A tryptophan, carried on a loop, marked the binding site on a tRNA-specific adenosine deaminase from unclassified Cyanobacteriota. The site also took in strands rich in leucine and valine and a helical stretch bearing an aspartate. A 70-residue minibinder lay against this surface and was mutated round by round, each variant being made from and compared with the best design so far, called the reference. All structures and binding effects described here came from computation, not from experiment.

Target sequence: MDRAIEVAQQALPGDVPVGCIILDNSHQVISEGWNRRELDNSIIAHAEMLAIQQANEKLGQWRLQACTLVVTLEPCPMCASAIIQARIGQVVFGAWDPVVGALGSATDLRQLYWPGKPLADCGLQVLGGIEEARCRQLLTSFFEEKR

Starting binder sequence: MWRIIIEEGLKEPDNKRVGEQLIEIIKFNLRMTKKKKDKIEMLETIIELAKEAKFEMIVLAASEELAKLA

Predicted starting complex, target first:
Amino acid sequence: MDRAIEVAQQALPGDVPVGCIILDNSHQVISEGWNRRELDNSIIAHAEMLAIQQANEKLGQWRLQACTLVVTLEPCPMCASAIIQARIGQVVFGAWDPVVGALGSATDLRQLYWPGKPLADCGLQVLGGIEEARCRQLLTSFFEEKR
Amino acid sequence: MWRIIIEEGLKEPDNKRVGEQLIEIIKFNLRMTKKKKDKIEMLETIIELAKEAKFEMIVLAASEELAKLA
Repeated sequence: MDRAIEVAQQALPGDVPVGCIILDNSHQVISEGWNRRELDNSIIAHAEMLAIQQANEKLGQWRLQACTLVVTLEPCPMCASAIIQARIGQVVFGAWDPVVGALGSATDLRQLYWPGKPLADCGLQVLGGIEEARCRQLLTSFFEEKR
Repeated sequence: MWRIIIEEGLKEPDNKRVGEQLIEIIKFNLRMTKKKKDKIEMLETIIELAKEAKFEMIVLAASEELAKLA
């Protein structure tokens, strides 16, 4: 989580500071992404989407099996779907997102992709609320500075 | 594989919601492990890490799972 928080701080002043890293099975960081919606004029330029794309390019494949994705904010429905479709095995996230969070808050896309299975038995393992206060502080500080 | 997500969770030793999620993750990884020897090794490692982190909820849960294999 510490590395993802550092990565979040690389977002430009106009972008919400969300940071994402992807780790391989050997604990090596293989990709990093931060929110670039305003920078790139692209609604899909979320931290998770950019980290996944880099990992795909680095490994030369679309499957990210045995990878762990670590992100400072609970993934939205777009990113949660991308994480599942990329076959990522594990997600760790910081702040819960009650508005649009799609891995346990507003909804849980594991119910869509593994219908009828308990969440604990789905193909994606999820751990939320890690360093939640620090991850939430990134967002709070950003919006206070934008005033 | 399971070690990354467990180690991240163990950084939050006073967080009940994290602990509950970790217990389910531990149980999942036990179900996916075929050999009893490998299950025991996993649980012994988790217990050691949880004791070091002072995450009592996880120490107790992992110890209970280990006892079931006896």

On the binder's first helix, Ile4 and Ile5 rested on the target's strands. A loop brought the binder's Glu12 to target Ile130 and Glu131, and the second helix ran past target Trp96 and Leu127 to Asp121.

In the first round, the binder was altered by W2L+I25L. Its Trp2, on the first helix, had only grazed target Gln90, while Ile25, on the second, lay against target Leu127. The predicted grip was loosened. Leu2 remained peripheral, and Leu25 met target Gln125 instead of Leu127. Trading a nonpolar partner for a polar one may have been the cost, though the two mutations were not separated.

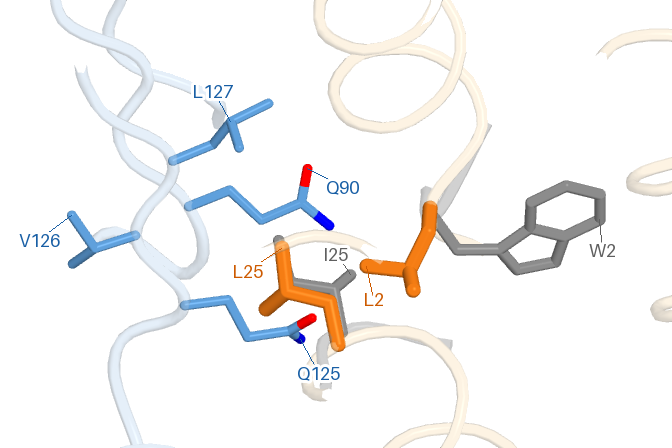
W2L+I25L beside target Gln90, Gln125 and Leu127, with old side chains in gray, new ones in orange and target residues in blue. Here and below, any dashes link polar atoms that lie close in one sampled model; only those that persist from model to model count as bonds in the text.

The second round changed the binder's Glu8, on the first helix, which hydrogen-bonded to the backbone of target Met1, and Leu22, on the second, which rested on target Leu127. After E8M+L22Y, the predicted affinity was far lower. No reliable binding arrangement emerged. Methionine cannot replace the carboxylate's hydrogen bond, and tyrosine may have been too large for the leucine's space.

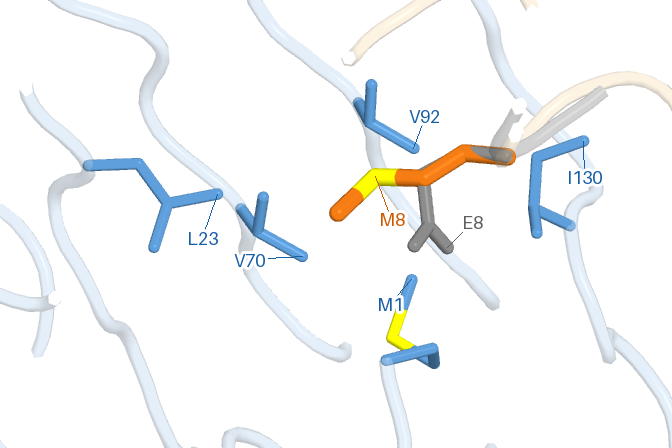
E8M with target Met1, Val70, Val92 and Ile130.

E8L+E12I replaced Glu8 together with the binder's loop residue Glu12, which lay on target Ile130 and hydrogen-bonded to the backbone of Glu131, despite their like charges. The modelled complex was likely looser than with the reference. Its geometry was uncertain, but neither hydrocarbon side chain could accept a hydrogen bond, a loss that perhaps outweighed any relief of repulsion.

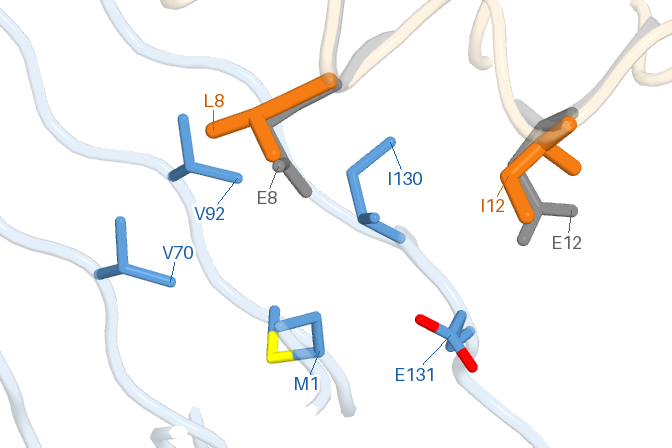
E8L+E12I with target Met1, Ile130 and Glu131.

Farther along the second helix, the binder's Phe28 touched target Asp121 and Gln125, and Arg31 formed a salt bridge with that aspartate. With F28P+R31Y in place, the binder was predicted to underperform the reference. Pro28 met target Ala120, while Tyr31 found no lasting partner. The lost ion pair and proline's tendency to disrupt a helix were both plausible causes.

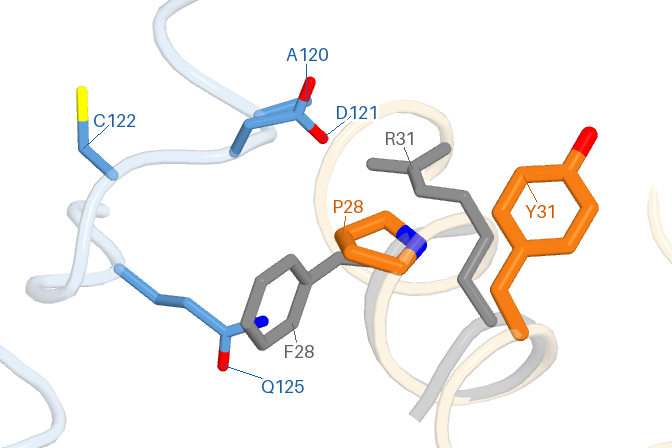
F28P+R31Y with target Ala120, Asp121 and Gln125.

In the fifth round, E12R+V18F altered two binder residues that leaned on target Ile130, the loop's Glu12 and the second helix's Val18. The computed grip was greatly loosened, and the binder could not be placed with confidence. Arginine might have seemed a natural partner for target Glu131, but it cannot accept a backbone hydrogen bond as glutamate does, and the phenyl ring may have crowded Ile130.

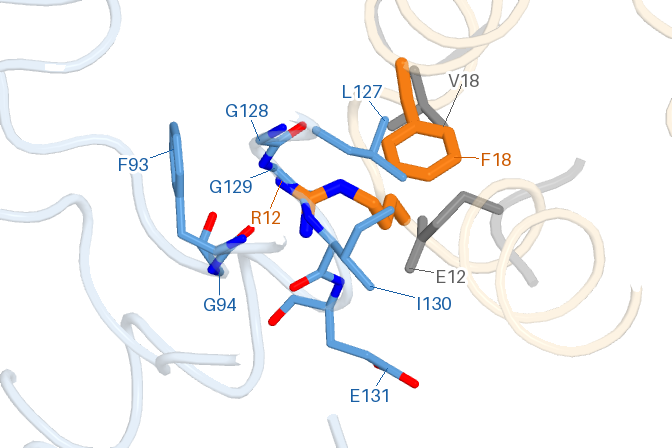
E12R+V18F, laid onto the earlier design's pose, with target Gly129, Ile130 and Glu131.

The binder's Gly9, on the first helix, only brushed target Leu127 and Ile130, whereas Leu22 sat against Leu127. After G9A+L22I, the expected affinity was lower. Ala9 added no firm contact, and Ile22 scarcely reached Leu127. The binder's Arg3 gained target His27, but its Ile5 lost Gln125. Branching closer to the backbone may have left position 22 a poorer fit for the target's leucine.

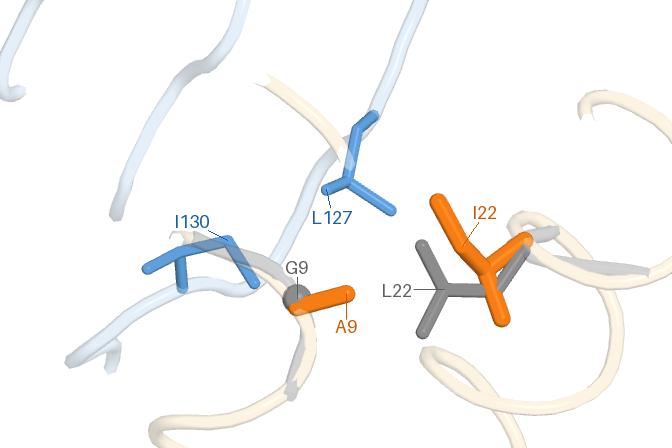
G9A+L22I with target Leu127 and Ile130.

M1Q+I4Y changed the binder's Met1, whose backbone hydrogen-bonded to target Asn25 and Gln90, and Ile4, which lay on target Leu23, His27 and Thr68. The modelled complex was likely tighter than with the reference, and both mutations were carried forward. Gln1 kept the bond to Gln90, and Tyr4 retained the isoleucine's partners while reaching target Val70. The binder's Gln21 also met Trp96, though it had done so in weaker variants too. Fuller coverage by the aromatic ring was a plausible reason, but neither mutation was tested alone.

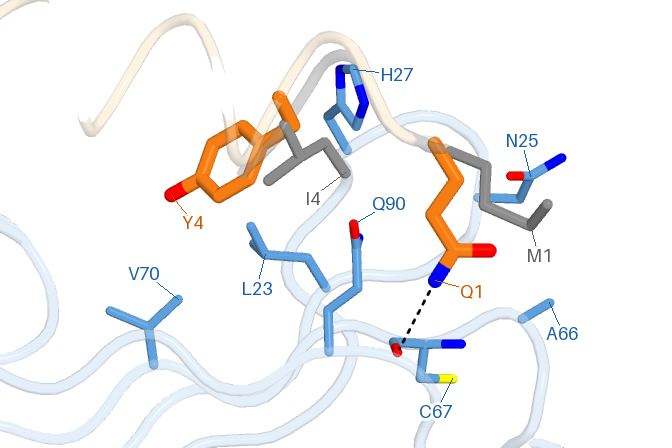
M1Q+I4Y with target Leu23, His27, Val70 and Gln90.

On the second helix, the binder's Val18 touched target Ile130, while Gln21 lay against target Trp96 and Leu127 and hydrogen-bonded to the backbone of Gly128. With V18L+Q21L in place, the binder was predicted to fall far short of the reference. No dependable pose was found. Leucine lacks the amide for that bond, and at position 18 its extra length may have fitted poorly.

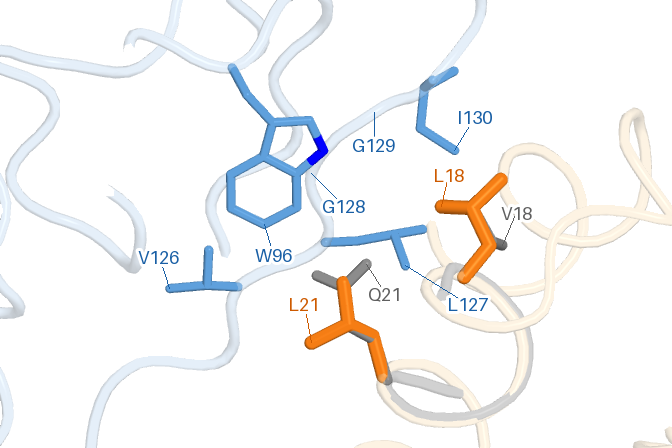
V18L+Q21L with target Trp96, Leu127, Gly128 and Ile130.

In the ninth round, the binder was altered by I5Y+V18S. Its Ile5 had nestled among target Gln90, Val92 and Leu127, and Val18 against Ile130. The predicted grip became much weaker, leaving no trustworthy contacts to inspect. Tyrosine may have overfilled a space suited to isoleucine, while the small, polar serine would offer little to a nonpolar neighbour.

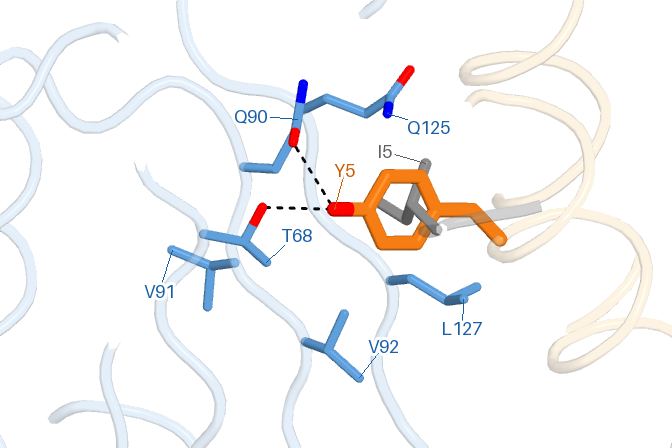
I5Y with target Gln90, Val92 and Leu127.

The binder's loop residue Asn15 skimmed target Gly129, and Arg17, on the second helix, lay against target Trp96. After N15Q+R17V, the computed affinity was far lower, and the binding mode was unresolved. Arginine's long, cationic side chain suits an indole ring, which valine was probably too short to reach, although the loop mutation may have contributed.

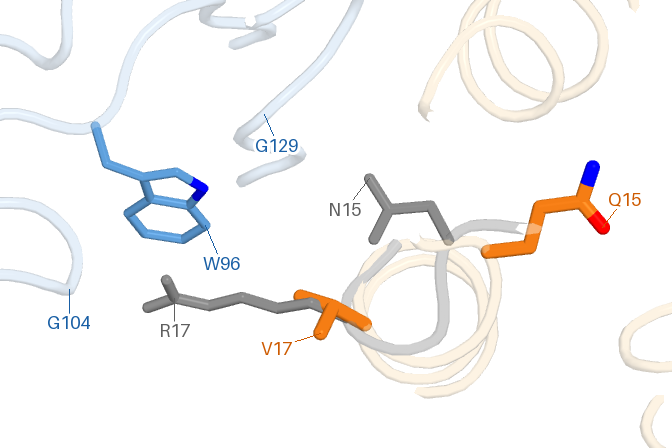
N15Q+R17V with target Trp96, Gly104 and Gly129.

Q21M changed only the binder glutamine that touched target Trp96 and Leu127 and bonded to the backbone of Gly128. The modelled complex was likely looser than with the reference. Met21 lay against those same residues but made no hydrogen bond. Since the packing survived, the result suggested that the amide's bond to the backbone was valuable in itself.

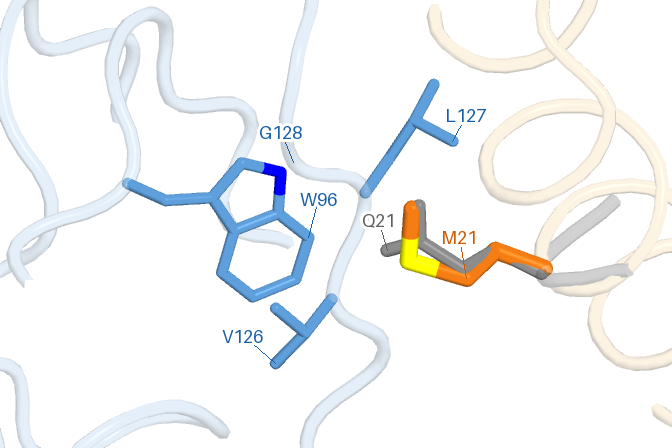
Q21M with target Trp96, Leu127 and Gly128.

The twelfth round returned to the binder's Glu12 and Val18, both on target Ile130, the former also bonded to the backbone of Glu131. With E12Q+V18E in place, the binder was expected to underperform the reference. Gln12 preserved its contacts without the charge repulsion, but Glu18 lay on target Gly129 instead of Ile130. The binder's Gln1 lost its bond to Gln90 and Tyr4 lost Val70, although Glu24 gained contacts with target Leu119 and Ala120. Placing a charge where valine had covered a nonpolar residue seemed the likelier liability.

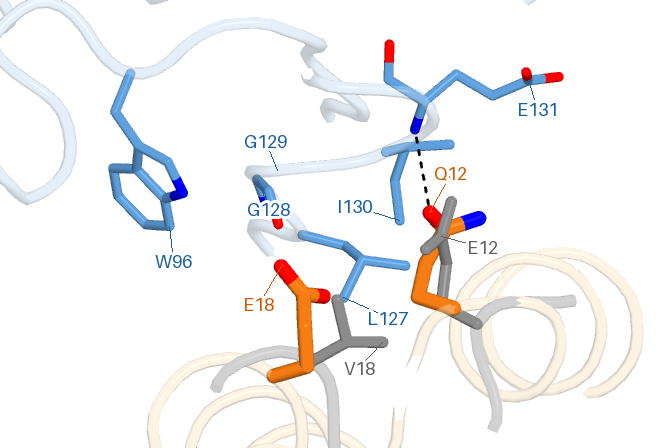
E12Q+V18E with target Gly129, Ile130 and Glu131.

The binder was next altered by E24Q, at a second-helix glutamate resting on target Ala120. Its predicted grip was tightened, and this variant became the reference. Gln24 itself only grazed target Leu119 and Ala120, but the binder's Arg31 now packed against Asp121 as well as pairing with its charge. Removing a negative charge from the vicinity of that aspartate may have eased the helix's approach.

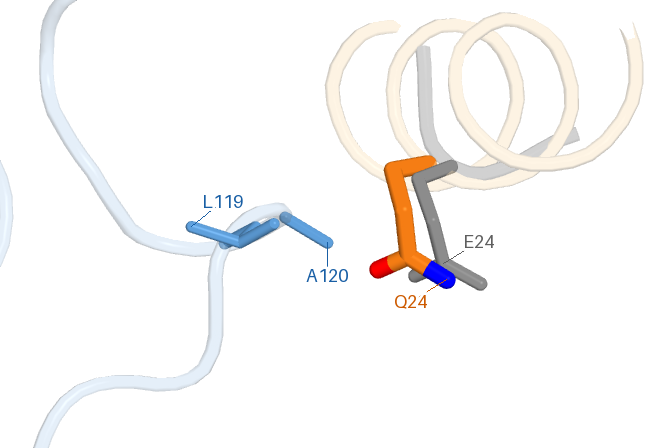
E24Q with target Leu119 and Ala120.

The binder's Tyr4 covered target Leu23, His27, Thr68 and Val70, while Glu12 held Ile130 and the backbone of Glu131. After Y4S+E12M, the predicted affinity was far lower. The complex had no well-defined geometry, possibly because the mutations removed a broad packing surface and a hydrogen-bonding carboxylate at once.

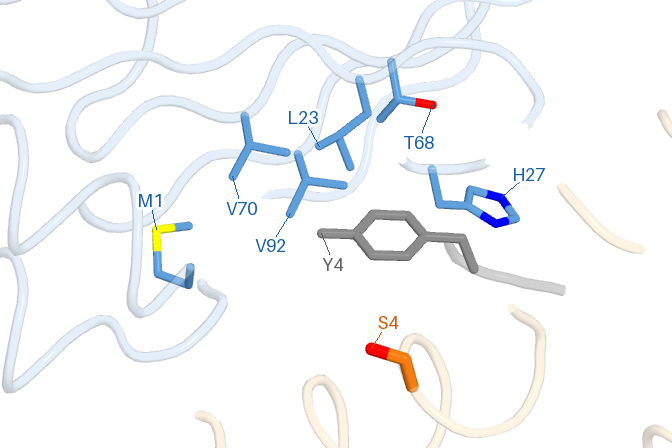
Y4S, laid onto the earlier design's pose, with target Leu23, His27, Thr68 and Val70.

Q1A+E8I replaced the binder's Gln1, bonded through its backbone to target Gln90, and Glu8, by then only lightly touching target Met1, Leu127 and Ile130. The modelled complex was likely looser than with the reference. Ile8 packed against target Val92, Leu127 and Ile130, yet Ala1 lost the hydrogen bond and Tyr4 lost target Thr68. The new nonpolar contacts may have come at the price of shifting the first helix.

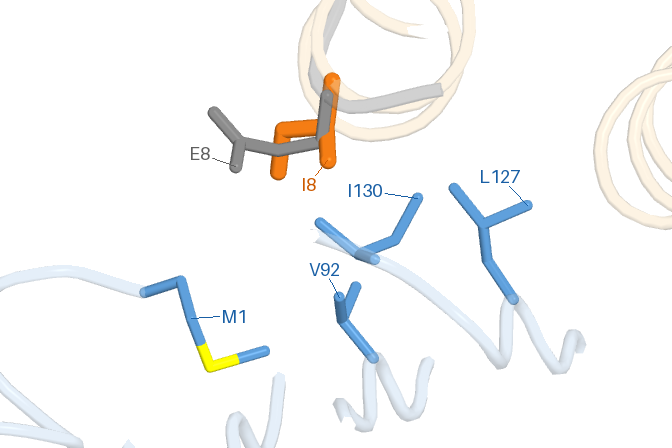
E8I with target Val92, Leu127 and Ile130.

The binder's Arg31 formed a salt bridge with target Asp121, packed against it and hydrogen-bonded to the backbone of Ala120. With R31E in place, the binder was predicted to underperform the reference. Glu31 made no persistent contact. This single mutation supported the value of the arginine, whose attraction to the aspartate had presumably given way to repulsion.

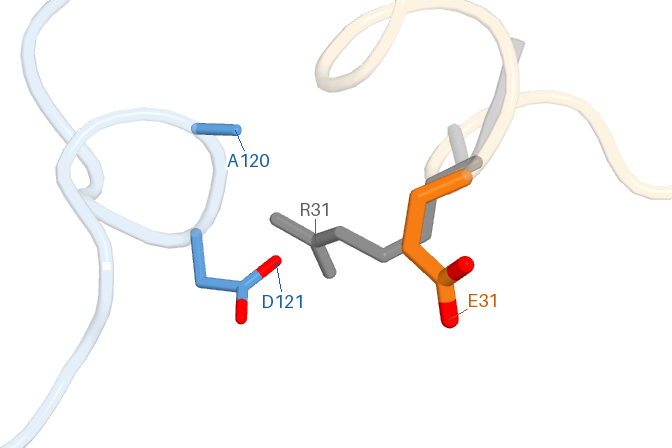
R31E with target Ala120 and Asp121.

In the seventeenth round, Q24M+R31L altered the binder's Gln24, which skimmed target Leu119 and Ala120, and the same salt-bridging arginine. The computed grip was loosened. Met24 settled on Ala120, but Leu31 hardly reached target Asp121. The added packing apparently did not repay the loss of the arginine's polar interactions.

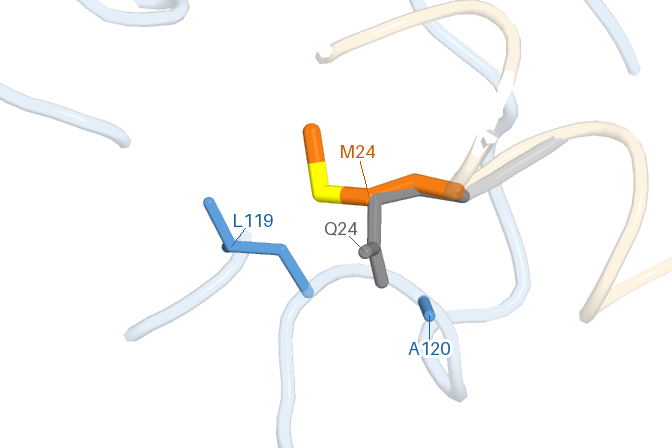
Q24M with target Leu119 and Ala120.

The binder's Gln1 bonded through its backbone to target Gln90, and Phe28 now lay on target Ala120 and Gln125. After Q1S+F28S, the predicted affinity was higher, and both mutations entered the reference. Ser1 kept the backbone bond. Ser28 touched Ala120 and hydrogen-bonded both to its backbone and to target Asp121. The binder's Ile5 regained Gln125, while Ile25 drew away from Leu127 and Arg31 kept only its salt bridge. A small hydroxyl side chain probably suited this polar spot better than a phenyl ring, though Ser1 may have shared in the gain.

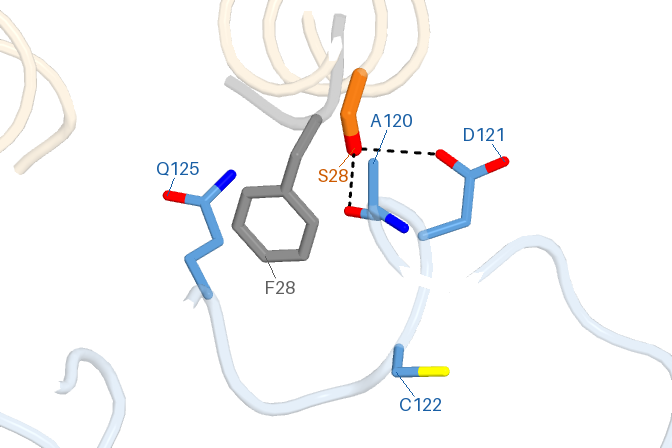
F28S with target Ala120, Asp121 and Gln125.

I25Y enlarged a binder residue that by then only brushed target Gln125, Val126 and Leu127. The modelled complex was likely looser than with the reference. Tyr25 packed against Gln125, but the binder's Ile5 lost that same partner and Ser1 lost its bond to target Gln90. The ring may have made its contact by displacing the start of the first helix.

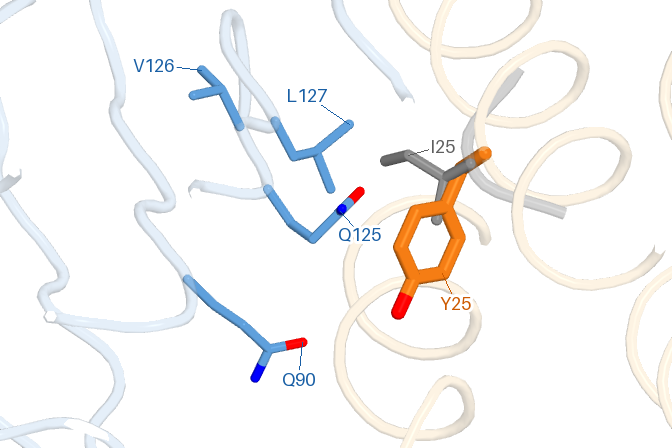
I25Y with target Gln90, Gln125 and Leu127.

The best design overall was that of the eighteenth round. It differed from the start by M1S+I4Y+E24Q+F28S and was predicted to bind far better, through a confidently modelled interface.

Final binder sequence: SWRYIIEEGLKEPDNKRVGEQLIQIIKSNLRMTKKKKDKIEMLETIIELAKEAKFEMIVLAASEELAKLA

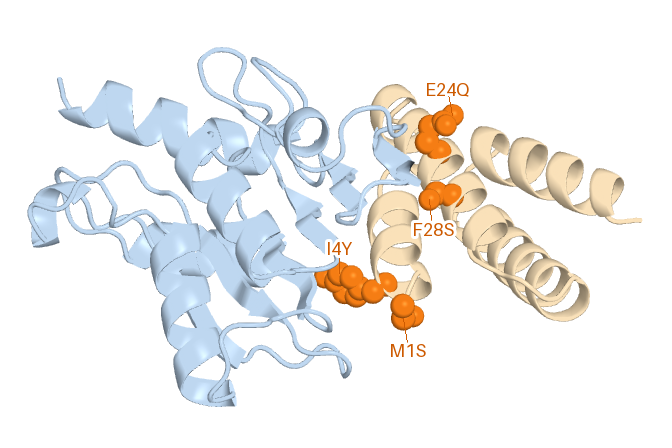
The whole final complex, with the target in pale blue, the binder in pale orange and the side chains that differ from the start as orange spheres.

Taken together, the predictions favored a binder that covered the target's strands with well-sized nonpolar surfaces. That meant tyrosine at binder position 4 over target Leu23, His27 and Thr68, isoleucine at 5 against Val92 and Leu127, valine at 18 on Ile130, and leucine at 22 on Leu127. Around these, they favored polar side chains with specific partners: the binder's Glu12 and Gln21 for the backbone of target Glu131 and Gly128, Arg17 for target Trp96, and Ser28 and Arg31 for target Asp121, with a neutral glutamine at 24. Position 1 worked through its backbone, which held target Gln90 with either serine or glutamine. The evidence was most direct at positions 21, 24, 25 and 31, where single mutations were made, while the other preferences were inferred from pairs. The predictions disfavored aromatic bulk at binder positions 5, 18, 22 and 25, acidic side chains facing the target's Asp121 region, and the exchange of hydrogen bonds or the salt bridge for nonpolar contact alone.